The target is large ribosomal subunit protein uL24, from bacteria.

Target sequence: MQVAVGQDGYSQGYVPKKGDTVLVRAGKDKGKSGTVTRVYPDLNKVEVDGINVVKRHLKPSQSNPKGGIVEANAPIDVSNVGLLNPDDKDRSSRVGYQYKDGDKVRVYRQADNKEVKSE

Starting minibinder: MSLEEKKRLAKILLERFKREPSIRNAAAFFWLLSSFLNAGGDTSDYMDLFEEFLVYWDEYKAQQ

Co-folded model of the target and the binder:
Amino acid sequence: MQVAVGQDGYSQGYVPKKGDTVLVRAGKDKGKSGTVTRVYPDLNKVEVDGINVVKRHLKPSQSNPKGGIVEANAPIDVSNVGLLNPDDKDRSSRVGYQYKDGDKVRVYRQADNKEVKSE
Amino acid sequence: MSLEEKKRLAKILLERFKREPSIRNAAAFFWLLSSFLNAGGDTSDYMDLFEEFLVYWDEYKAQQ
């Protein structure tokens, strides 16, 4: 089995991808989880559905005649999230890597190297 | 720093990114604005700046 193990270091091993289910590890949303909706890899930020929700007051216009209050997921730092462990919803899992038919795939190191399918 | 000063700085950094697009200038704006949004409170004006930033960010990334 070929496993590309990340460093035993902290945040360097997890790079969020759209569709990942993540656990928030710090801040006002600590302990919550959600699905990654957008990643800013160059900026080390991520947007997670239901996390860091902010409200915005839109004025009515022809392009948006409804106006009103809408919600958005404001970005959070990737160091504040971890990949949610599929076998333990209260914990995150470190990301490991395996090669399958020449393709590098992500695995849950703390969930028996199950493949991360949310990419 | 007061909320008004922080908002003014965020707008200055947004205009800098618009004038000179780069990862460094985007990061400066993004980091500052993110810290306001994470703090909670009334964030409506900050989200307006963020949505404007995203328009220019998407254009910048499309050209990379």

All structures and binding changes here were predicted by a model, and none was measured in the lab.

The first variant combined N38L and L54S, and against the starting design it likely lost on binding. On the binder, Asn38 in helix 2 had no regular partner, while Leu54 in helix 3 rested against target Tyr40. Serine may have been too small and polar to cover that ring, but the variant could not be placed reliably and neither edit was tested alone.

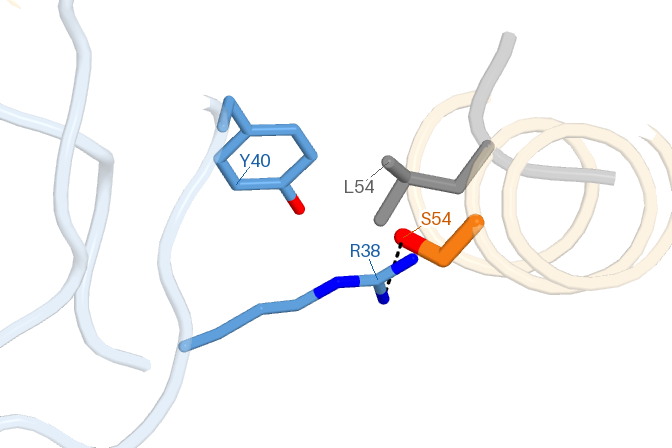
L54S near target Arg38 and Tyr40, with the old side chain in gray, the new one in orange and target residues in blue. The close-ups each come from a single predicted structure, whose polar contacts are dashed; the text goes by what most predictions agree on, which may be fewer bonds.

With the starting design still the baseline, W57Y left predicted affinity about level. The binder's Trp57, on helix 3, lay against target Tyr40 and Leu43, and tyrosine reached both as well. A smaller aromatic seemed sufficient, but ties were not carried forward.

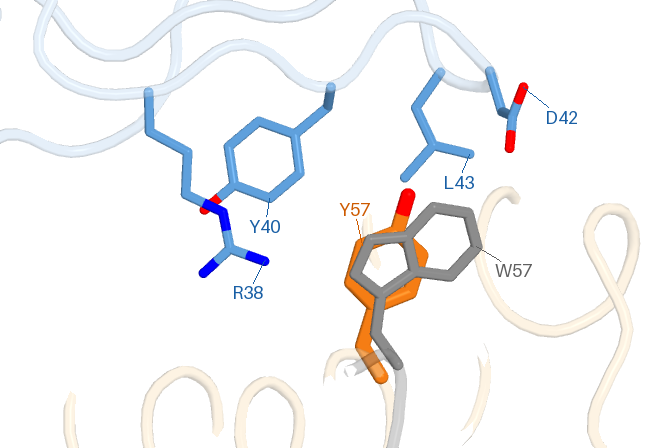
W57Y beside target Tyr40 and Leu43.

Our model suggested that F30V with G40Y had little effect on recognition of the target. Phe30, on binder helix 2, had touched target Tyr40, Leu43, Lys45 and Pro75, whereas valine reached only Lys45. Binder loop position 40 made no lasting contact either way. A new contact between binder Leu37 and target Val54 may have offset the loss.

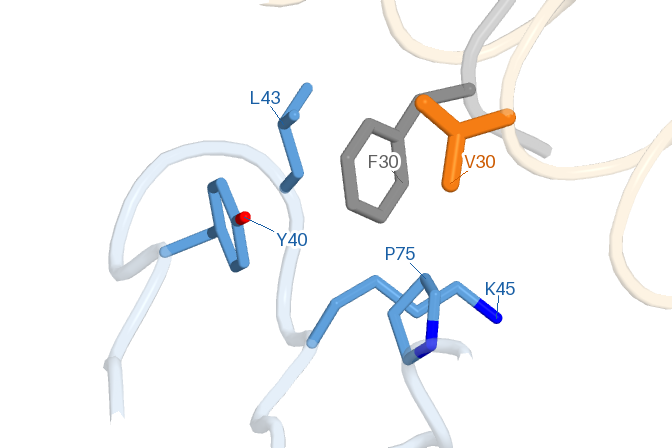
F30V among target Tyr40, Leu43, Lys45 and Pro75.

Our model estimated that S44E boosted binding greatly, and this variant became the current lead. Ser44, on binder helix 3, had only hydrogen-bonded to the backbone of target His57. The longer, negatively charged glutamate kept that bond, added another to His57, formed a salt bridge with target Arg56 and packed against both residues. Elsewhere, binder Leu37 met target Val54 and binder Tyr46 met target Val54 and Ala74, while binder Phe30 slipped off target Tyr40. The gain may therefore have reflected a broader change in fit.

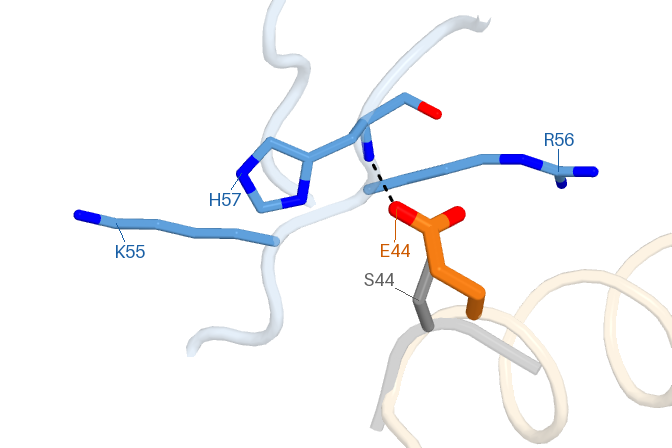
S44E beside target Lys55, Arg56 and His57.

Against the current lead, S34E likely won on binding, and it was kept alongside S44E. Ser34, on binder helix 2, had only grazed target Lys45. Glutamate had the reach and charge to form a salt bridge with it, a plausible source of the improvement.

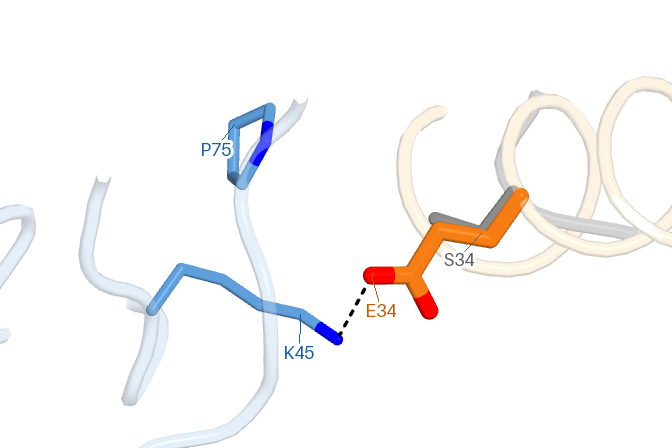
S34E near target Lys45 and Pro75.

With this new lead as the baseline, E34I plus E44G kept predicted affinity roughly unchanged. Isoleucine gave up the bridge to target Lys45 and just brushed Pro75, while glycine let go of target His57 and scarcely met Arg56. Binder Met47 traded target Ala72 for Lys55 and Glu71, and binder Glu51 lost its bridge to target Arg56. These contacts do not explain why removing two previously helpful glutamates cost so little. Both stayed in the lead.

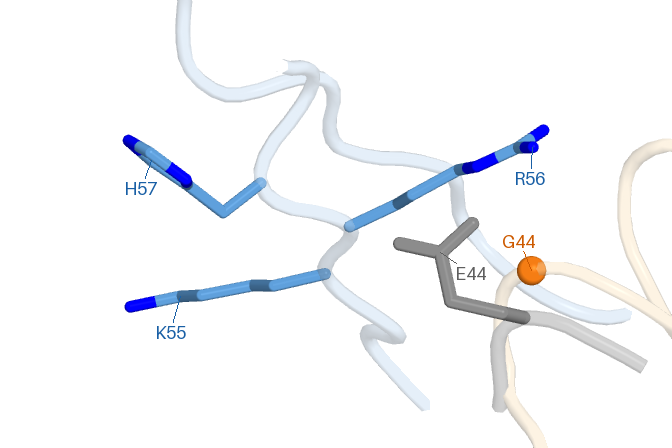
E44G beside target Lys55, Arg56 and His57.

Our model suggested that E44Q with F50P severely hindered recognition. Binder Glu44 had contacted target His57, and binder Phe50 had covered target Pro75, but the variant had no dependable bound arrangement. Proline both removes the aromatic ring and tends to disrupt helices, making it the likelier culprit, although the two edits were not separated.

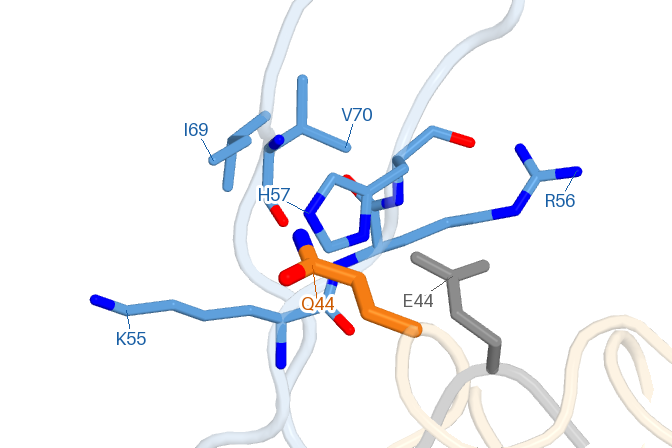
E44Q, overlaid on the earlier design's pose, near target Lys55, Arg56 and His57.

The model estimated that Y46K sharply diminished binding. Tyr46, on binder helix 3, had sat against target Val54 and Ala74. A charged lysine probably suited this nonpolar patch poorly, though its placement was too uncertain to show new contacts.

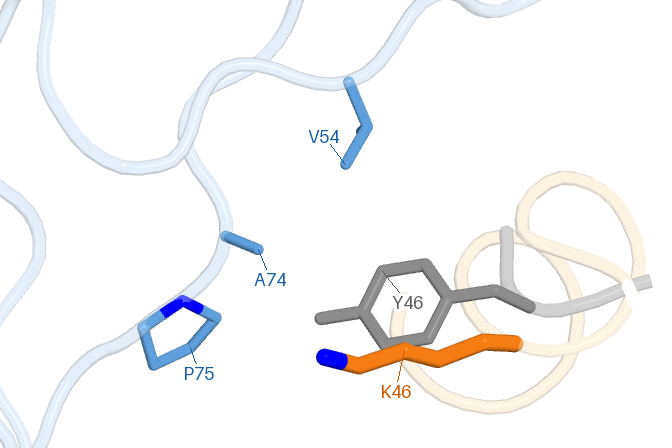
Y46K near target Val54, Ala74 and Pro75.

W57Y came up again and, against the current lead, likely tied on binding. Tyrosine once more matched tryptophan's packing with target Tyr40 and Leu43, so the two added glutamates had apparently not changed this site's needs.

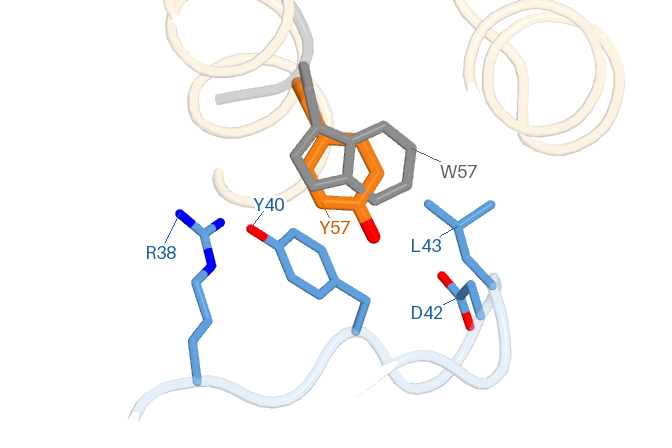
W57Y with target Arg38, Tyr40, Asp42 and Leu43.

From the same baseline, Y46F together with W57Y held predicted affinity steady, and neither was adopted. Binder Phe46 retained the contacts with target Val54 and Ala74, as binder Tyr57 did with target Tyr40 and Leu43. Set beside the lysine result, this suggested that position 46 relied on its ring and could spare the hydroxyl.

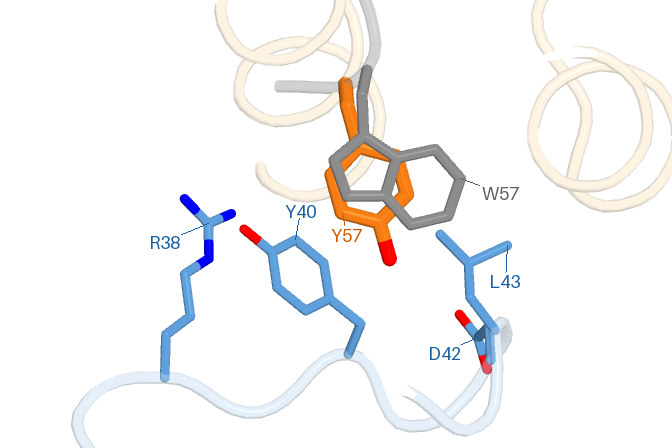
W57Y in the paired variant, near target Tyr40 and Leu43.

Our model suggested that K61G hindered recognition. Lys61, near the end of binder helix 3, had formed a salt bridge with target Asp42, and glycine offered nothing in its place. Losing the charge pair was the simplest explanation, though glycine may also have loosened the helix.

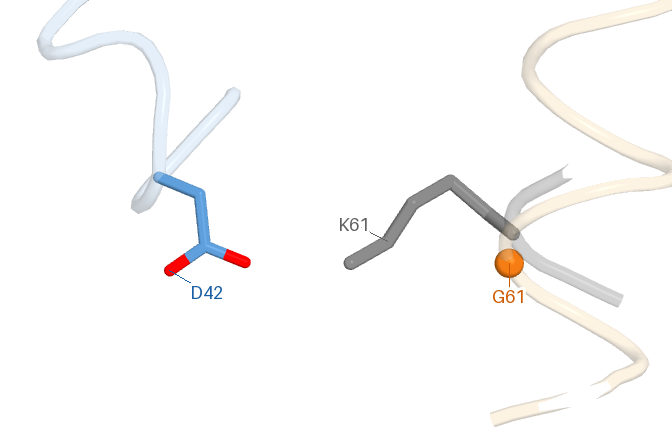
K61G opposite target Asp42.

By the model's estimate, F30H diminished binding substantially. Binder Phe30 had nestled among target Tyr40, Leu43, Lys45 and Pro75, and with histidine no convincing complex emerged. Since the earlier valine-containing variant had tied, histidine's polarity seemed a more likely problem than its size.

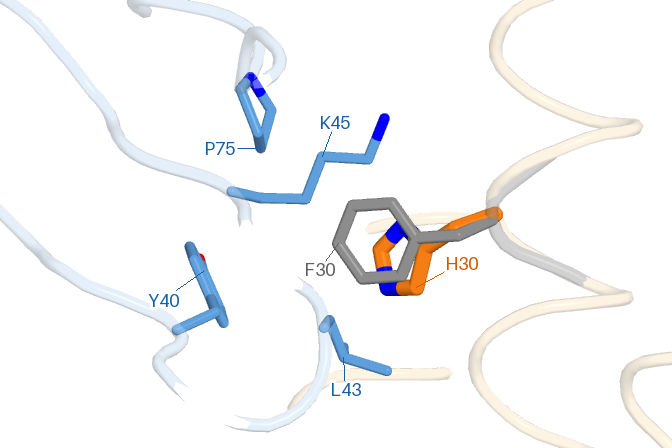
F30H, overlaid on the earlier design's pose, among target Tyr40, Leu43, Lys45 and Pro75.

Against the current lead, W31N with T43D likely won on binding by a wide margin, and both edits were carried forward. On binder helix 2, Trp31 had lacked a consistent partner, whereas asparagine hydrogen-bonded to target Lys45. On helix 3, Asp43 preserved threonine's packing against target Val54 and added a hydrogen bond to the backbone of target Lys55. Binder Met47 shifted from target Ala72 to Lys55, and binder Glu44 stopped packing against target His57. The new hydrogen bonds plausibly helped, but neither edit could be credited alone.

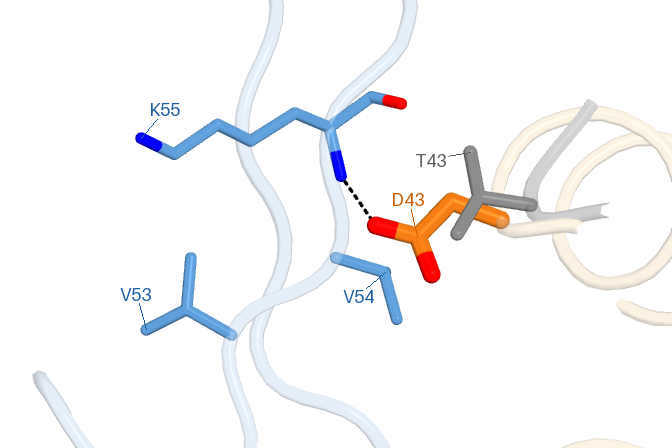
T43D beside target Val53, Val54 and Lys55.

With that variant as the baseline, E44W lowered predicted affinity steeply. Tryptophan lay against target Arg56 and His57 but lacked glutamate's hydrogen bond to the His57 backbone. Binder Asp48 also lost its salt bridge with target Arg56, although binder Glu51 gained packing there. Because an earlier variant with glycine at position 44 had tied without the backbone bond, tryptophan's bulk may have done the harm by disturbing its neighbors.

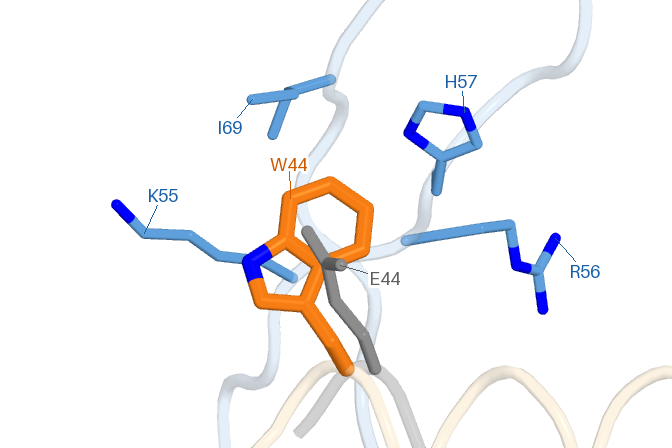
E44W near target Lys55, Arg56, His57 and Ile69.

Our model suggested that M47G impaired recognition. Met47, on binder helix 3, had stretched across the target strand at Val54, Lys55 and Arg56, while glycine made only glancing contact with Arg56. The edit probably left a gap in the packing.

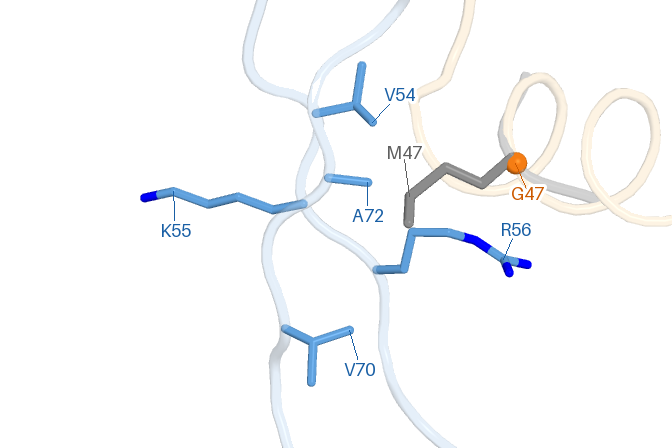
M47G facing target Val54, Lys55 and Arg56.

The model estimated that F30L did not appreciably change binding, so phenylalanine stayed. Of its four target partners, leucine kept only Leu43. Together with the valine and histidine variants, this implied that hydrophobic character mattered more here than reaching every neighbor.

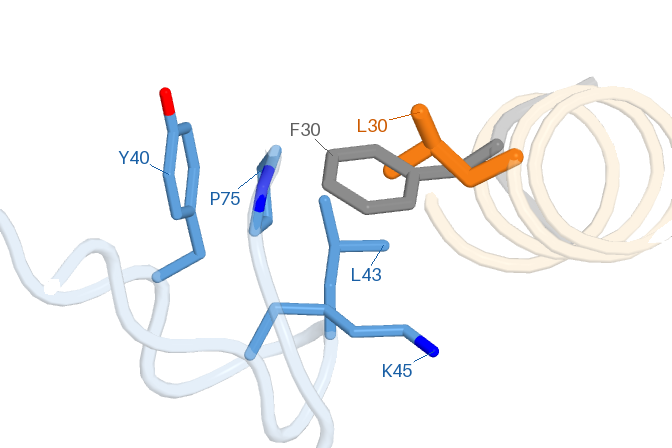
F30L among target Tyr40, Leu43, Lys45 and Pro75.

Against the current lead, W57V likely lost heavily on binding. Valine no longer reached target Tyr40 and Leu43, and the nearby bridge from binder Lys61 to target Asp42 disappeared too. Given that tyrosine had been tolerated, the site appeared to need the reach of a large ring.

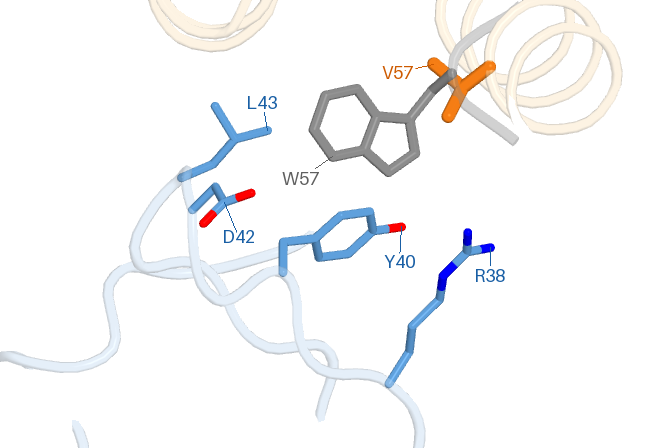
W57V near target Tyr40, Asp42 and Leu43.

The best design overall carried W31N, S34E, T43D and S44E, and was predicted to bind far better than the start, with a confidently modelled interface.

Final sequence: MSLEEKKRLAKILLERFKREPSIRNAAAFFNLLESFLNAGGDDEDYMDLFEEFLVYWDEYKAQQ

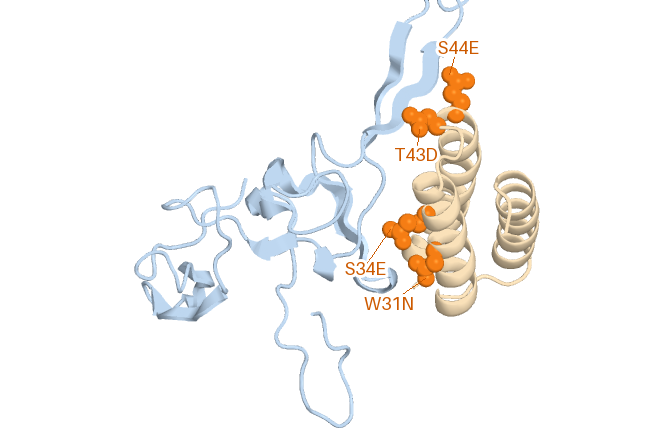
The final complex, with the target in pale blue, the binder in pale orange and side chains that differ from the start as orange spheres.

For this target, the predictions favor nonpolar packing from binder helices 2 and 3. Position 57 needs a large aromatic, tryptophan or tyrosine, against target Tyr40 and Leu43, while position 30 accepts phenylalanine or a smaller hydrophobic residue. Around target Val54, the preference is for tyrosine or phenylalanine at binder position 46 and a long side chain such as methionine at 47. Binder Phe50 and Leu54 look worth keeping, though each was changed only as part of a pair.

Around that packing, the predictions favor complementary polar groups: binder Glu34 and Asn31 facing target Lys45, binder Asp43 and Glu44 along the target strand from Val54 to His57, and binder Lys61 opposite target Asp42. The two glutamates helped when introduced, although one variant tied without them. The binder edits to avoid are polar or charged replacements like histidine at 30 and lysine at 46, tryptophan's bulk at 44, truncation at 47, 57 or 61, and probably proline within helix 3.